# Substitutions in a nanobody directed at ZapA

The target was ZapA from Nitrospinota, a bacterial cell division protein. The site was largely helical, with a leucine-rich patch bordered by polar and charged residues and a short loop.

Target sequence, possibly a single domain: MAKIQIYGKTYNIKSSSGLIETEEVANYVDLKMRELSELGSKTPTLDLAILAALNIAQELMELQKQIDAQNQDREDKIGKLLLELDNELQIIDN

Starting nanobody (VHH): DVQLVESGGGLVQPGGSLRLSCAASESISRSSPLAWYRQGPGEQRELVAVILGSVITVYADSVKGRFTISRDNAKNMVYLLMSNLRPEDTAVYYCNRSENSPWGQGTQVTVSS

Predicted structure:
Amino acid sequence: MAKIQIYGKTYNIKSSSGLIETEEVANYVDLKMRELSELGSKTPTLDLAILAALNIAQELMELQKQIDAQNQDREDKIGKLLLELDNELQIIDN
Amino acid sequence: DVQLVESGGGLVQPGGSLRLSCAASESISRSSPLAWYRQGPGEQRELVAVILGSVITVYADSVKGRFTISRDNAKNMVYLLMSNLRPEDTAVYYCNRSENSPWGQGTQVTVSS
């Protein structure tokens, strides 16, 4: 169990070891909510949380698109290298 | 600290349009919120529009449907496109990233016949 704090509320969350600690995730959400609240509008906490979630989801989806593009580029490069190697082997045989 | 400089204000007739610009002195995180505020004569400064990241926008009810906030992160610019302007929109307009950050001088928008 990890004891985390987000926007002044404490939670006990079941956590497992992985690449990213649960406390780091909580701090990121807390930061996003605090940035929104510092704009000065009197927005209910639920609405702040929804806006923070939308902001994080936008970041995630943009990152996923970047990763997909990068993977396609790697596959294209591997294909070109295999073609070049195959051509070189034919030259050597000849 | 990042400095924000507003420009593009002026005198315009009711029903007219105007585009405000906000230049940042250095790059601001693409995901961080940026906002436009305004302060009319003898009034408190009020939040007008917010942009989160690149596409998520929130507006005050008084300007919804008439104002559009946008940003160009490559140019470190934030914009406010104001259309169908009314005398009640007369104010000094400010951009900022937080009420706790230093305010610029603002840009005056005056809507009158």

Numbering is sequential along each chain. All structures and changes in binding were predicted, and none was measured. Each design was made from, and compared with, the best nanobody so far, termed the reference.

## 1. Positions 33, 55, 98 and 99

Pro33 to Leu, Val55 to Ser, Ser98 to Tyr and Glu99 to Val together ranked far worse. No reliable binding mode emerged. Pro33 had rested against target Glu35, Leu36 and Leu39, and Glu99 had shared a backbone hydrogen bond with target Glu38. Disturbing either may have contributed.

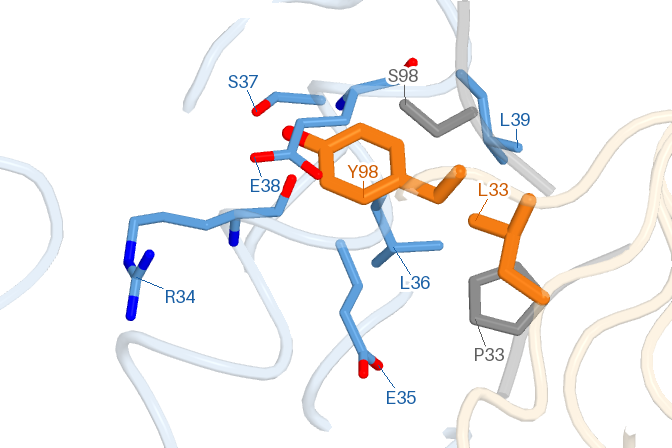
Ser98 to Tyr and Pro33 to Leu, overlaid on the reference pose near target Glu35, Glu38 and Leu39 (old side chains gray, new orange, target blue). Dashes in these pictures mark polar contacts in a single prediction; the discussion ignores those that don't recur across predictions.

## 2. Position 31

Ser31 to Thr left computed binding essentially unchanged and was not kept. Threonine, which retains a hydroxyl, still hydrogen-bonded to target Glu59, while a bond to target Lys32 gave way to one from its backbone to target Asn55.

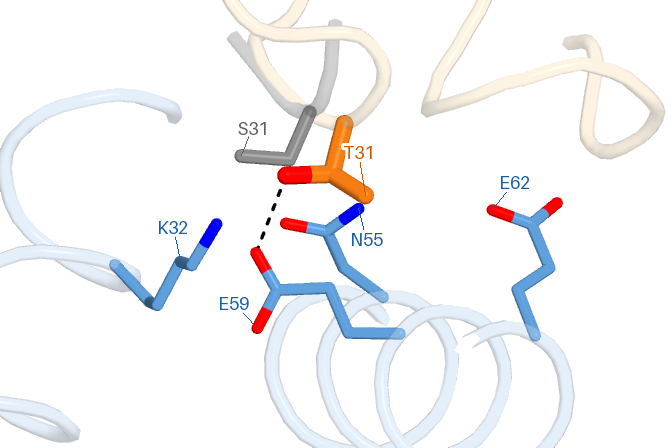
Ser31 to Thr, with target Lys32, Asn55 and Glu59.

## 3. Position 53

With Gly53 to Lys, computed binding fell sharply. The CDR2 glycine had grazed target Asn55 and Gln58, and the variant could not be placed reliably. A long side chain may not have suited the space or the loop's conformation.

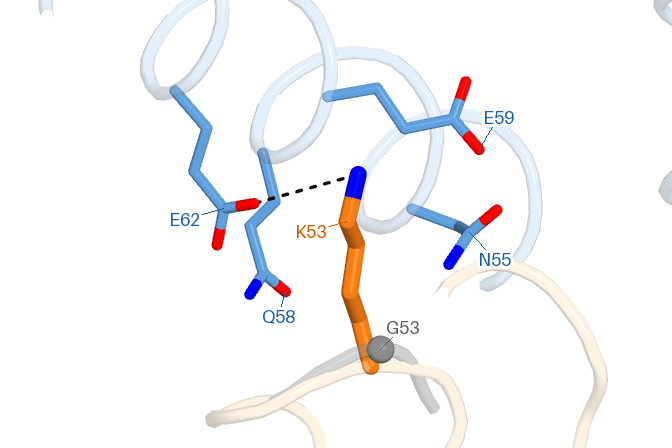
Gly53 to Lys, with target Asn55 and Gln58.

## 4. Position 32

Ser32 to Ile ranked worse. Serine had only brushed target Glu35, and with isoleucine the pose became uncertain. A branched hydrocarbon was plausibly a poor neighbour for that carboxylate.

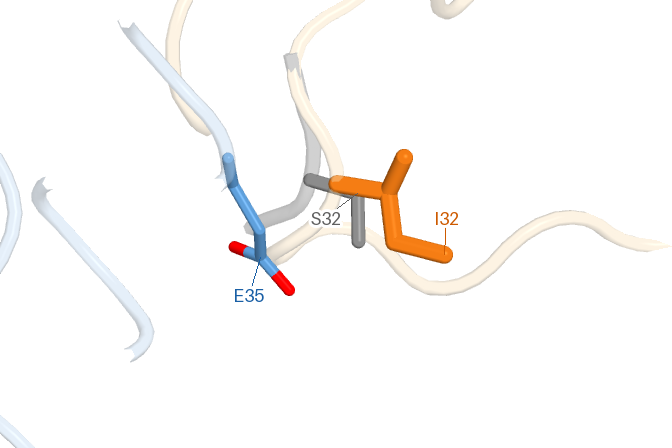
Ser32 to Ile, with target Glu35.

## 5. Position 32

Ser32 to His raised computed binding and became the reference. Histidine lay against target Glu35, which serine had scarcely reached. Its ring probably supplied added contact while, unlike isoleucine, remaining polar enough for an acidic partner.

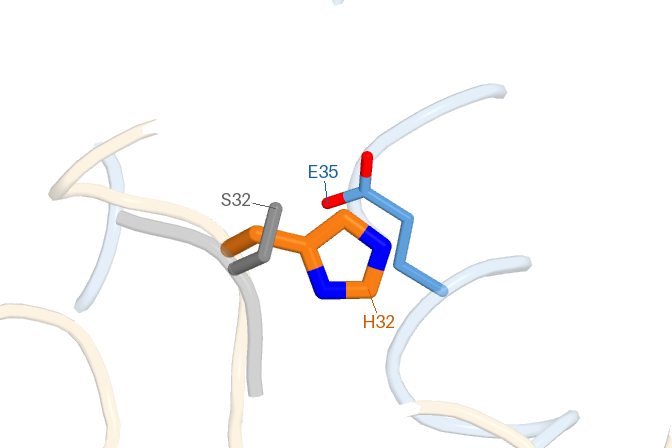
Ser32 to His, with target Glu35.

## 6. Position 52

Computed binding went down with Leu52 to Ser. Leucine had covered target Leu36 and Leu51 and bonded through its backbone to target Gln58. Serine instead hydrogen-bonded to target Asn55, and nearby contacts shifted, apparently without making up for the lost hydrophobic packing.

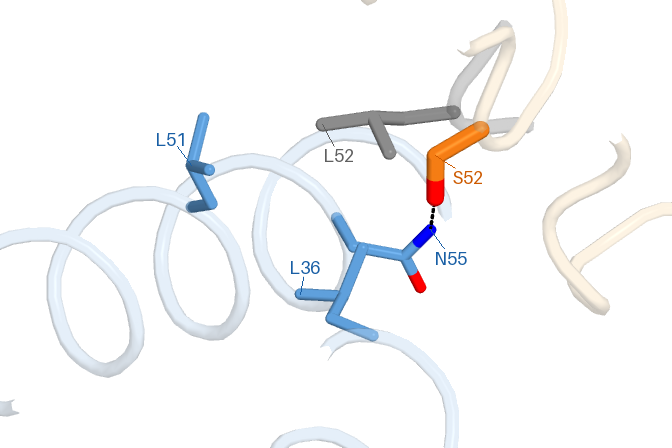
Leu52 to Ser, with target Leu36, Leu51 and Asn55.

## 7. Position 31

The design carrying Ser31 to Asp ranked worse. Hydrogen bonds to target Lys32 and Asn55 disappeared, and the new carboxylate sat near target Glu59 and Glu62, where charge repulsion was likely.

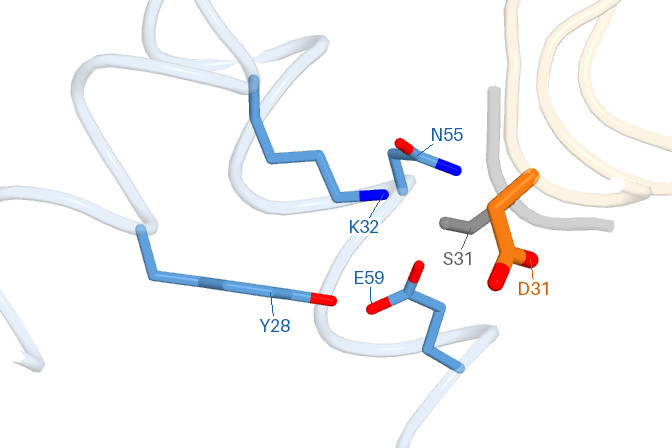
Ser31 to Asp, with target Lys32, Asn55 and Glu59.

## 8. Position 97

Arg97 to Gln ranked level with the reference and was not adopted. Both CDR3 residues made only marginal contact with target Leu39, suggesting that the charge contributed little.

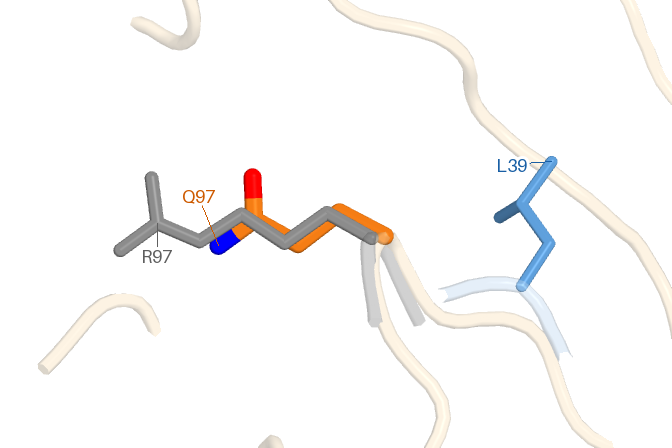
Arg97 to Gln, with target Leu39.

## 9. Position 55

Val55 to Trp made little difference to computed binding, so valine stayed. Tryptophan preserved the packing and backbone hydrogen bond with target Gln58 and added another bond to it, while binder Leu52 gained a backbone bond to target Asn55. These additions may merely have replaced bonds to water.

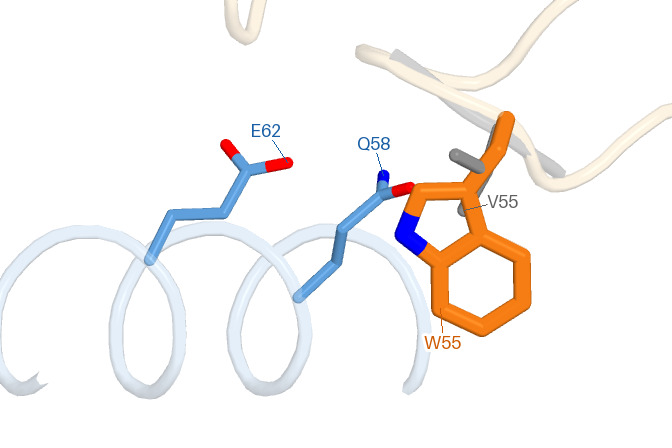
Val55 to Trp, with target Gln58 and Glu62.

## 10. Positions 31, 50, 52 and 54

Ser31 to Thr, Val50 to Tyr, Leu52 to Tyr and Ser54 to Gln together ranked better, and all four were carried forward. Tyr50 reached target Leu36 as well as Leu39, valine's only partner. Tyr52 still covered target Leu36 and Leu51, extended to target Ala52 and Asn55, and hydrogen-bonded to the backbone of target Lys32. Thr31 kept serine's contacts.

Gln54 made no lasting contact, and CDR2 lost its hydrogen bonds to target Gln58 and Glu62. Fuller coverage of the leucine patch plausibly outweighed those losses, although this design isolated no single substitution.

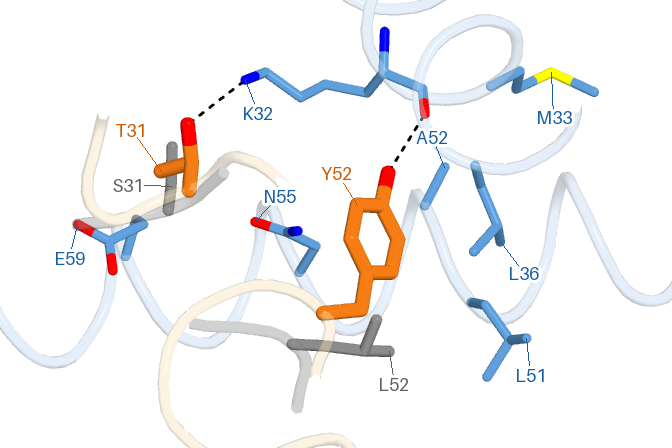
Leu52 to Tyr and Ser31 to Thr, with target Lys32, Leu36, Leu51, Asn55 and Glu59.

## 11. Positions 50, 52, 55 and 98

Combining Tyr50 to Ile, Tyr52 to Phe, Val55 to Gln and Ser98 to Arg lowered computed binding greatly. No dependable pose was found. The changes removed a ring from target Leu36 and Leu39, along with the Tyr52 hydroxyl that presumably bonded to target Lys32. Either loss could have mattered, as could the other two substitutions.

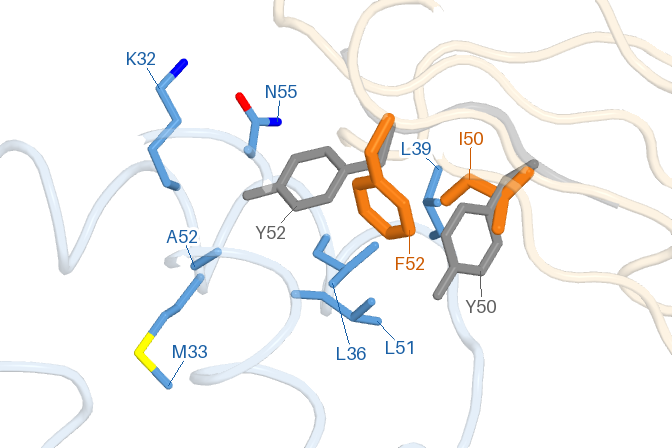
Tyr52 to Phe and Tyr50 to Ile, overlaid on the reference pose near target Lys32, Leu36, Leu39 and Leu51.

## 12. Positions 30, 97, 98 and 99

A design with Arg30 to Trp, Arg97 to Tyr, Ser98 to Thr and Glu99 to Thr ranked far worse. Its placement was uncertain. Tryptophan could not replace the salt bridge from Arg30 to target Glu59, and the CDR3 changes may have disrupted Glu99's former contacts with target Glu38, Leu39 and Gly40.

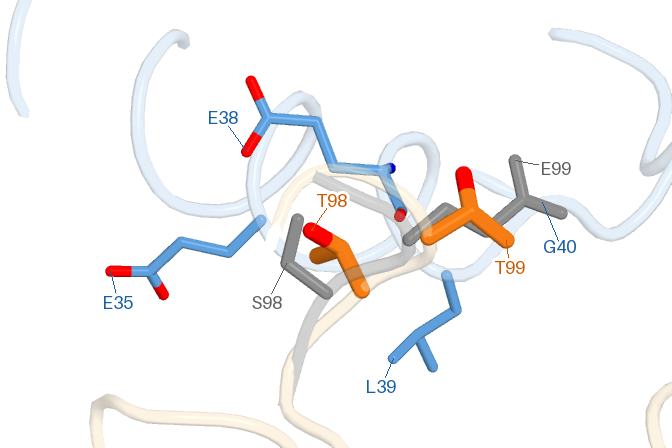
Glu99 to Thr and Ser98 to Thr, overlaid on the reference pose near target Glu38, Leu39 and Gly40.

## 13. Position 58

Computed binding went up with Val58 to Ala, which became the reference. Neither residue consistently touched the target, so direct contacts did not explain the gain. Elsewhere, binder Thr31 gained packing against target Lys32 and Asn55, and binder Ile56 against target Leu51. The smaller side chain may have let the loops settle closer.

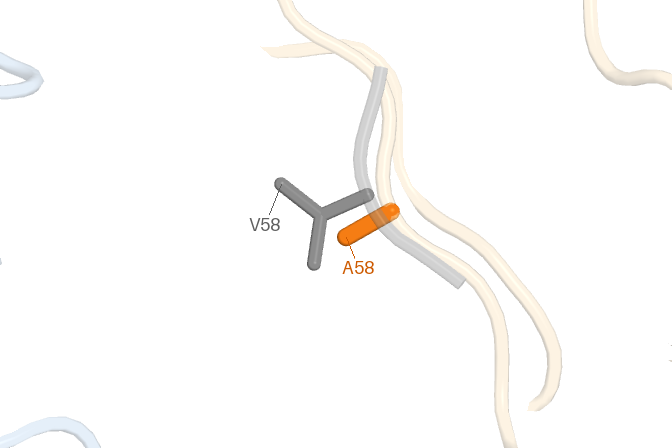
Val58 to Ala, with no target residue near enough to be drawn.

## 14. Position 50

Tyr50 to Phe ranked far worse. The ring still met target Leu36 and Leu39, but the packing just gained by binder Thr31 and Ile56 was lost. The tyrosine hydroxyl had shown no hydrogen bond to the target, so its role was possibly indirect, and the contacts only partly explained so large a drop.

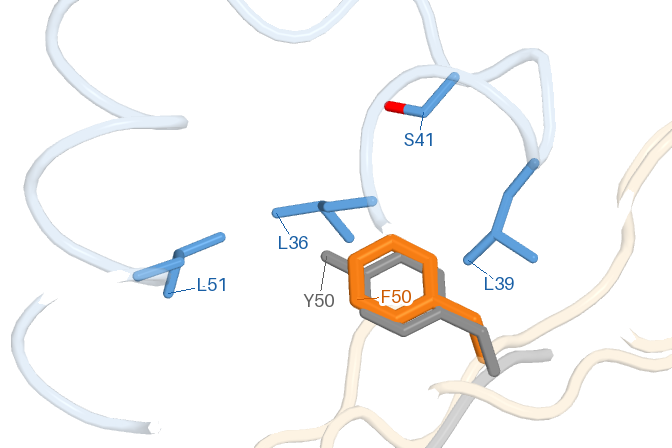
Tyr50 to Phe, with target Leu36, Leu39, Ser41 and Leu51.

## 15. Positions 53, 98, 99 and 100

Computed binding dropped steeply with Gly53 to Ser, Ser98 to Arg, Glu99 to His and Asn100 to Lys. The complex could not be modelled with confidence. Of the replaced residues, only Glu99 had made substantial contact. Positive charges near target Glu38 might have seemed complementary, but disturbing Glu99 or the CDR2 glycine may have outweighed any attraction.

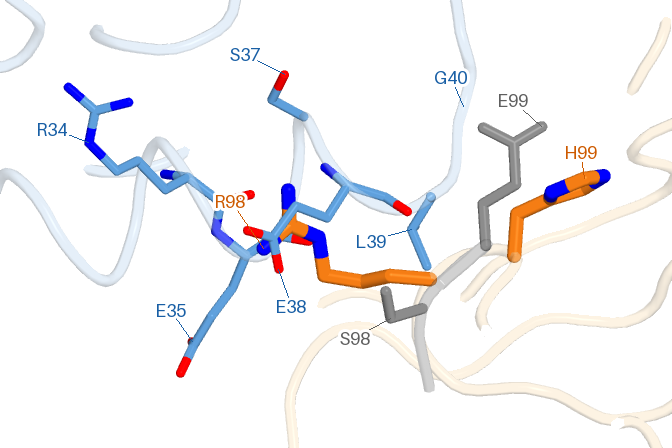
Glu99 to His and Ser98 to Arg, overlaid on the reference pose near target Glu35, Glu38 and Leu39.

## 16. Position 50

Tyr50 to Val, a return to the starting residue, ranked far worse. Valine touched target Leu39 but fell short of target Leu36, and binder Ile56 lost contact with target Leu51. This supported a role for tyrosine in spanning the patch.

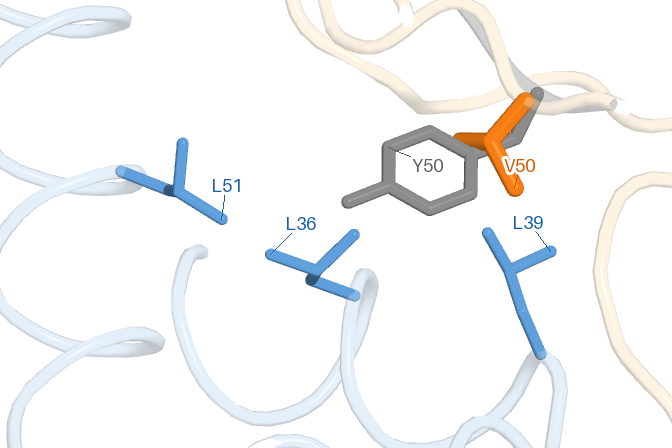
Tyr50 to Val, with target Leu36, Leu39 and Leu51.

## Final design and target preferences

Design 13 was the best overall, ranking far better than the start with a confidently predicted interface. It carried Ser31 to Thr, Ser32 to His, Val50 to Tyr, Leu52 to Tyr, Ser54 to Gln and Val58 to Ala.

Final sequence: DVQLVESGGGLVQPGGSLRLSCAASESISRTHPLAWYRQGPGEQRELVAYIYGQVITAYADSVKGRFTISRDNAKNMVYLLMSNLRPEDTAVYYCNRSENSPWGQGTQVTVSS

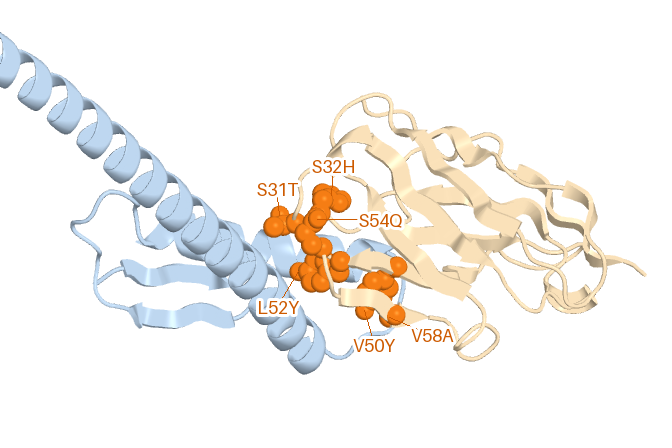
The final complex, with the target pale blue, the nanobody pale orange and side chains differing from the start as orange spheres.

The predictions favored broad coverage of target Leu36, Leu39 and Leu51 by binder Tyr50, Tyr52 and Ile56. At position 50, neither phenylalanine nor valine could replace tyrosine. Position 52 appeared to need hydrophobic bulk, although its tyrosine was never tested alone. Away from the interface, alanine was preferred to valine at binder position 58.

Around the patch, the predictions favored histidine at binder position 32, against target Glu35, and a small hydroxyl-bearing residue at 31. The best design also retained Arg30 paired with target Glu59, Pro33 and Tyr37 against target Leu39, and the Glu99 backbone bonded to target Glu38.

They disfavored aspartate at binder position 31, isoleucine at 32, serine at 52 and lysine at 53. Every design replacing Arg30, Pro33 or Glu99 ranked far worse, always alongside other substitutions, which argued tentatively for keeping them.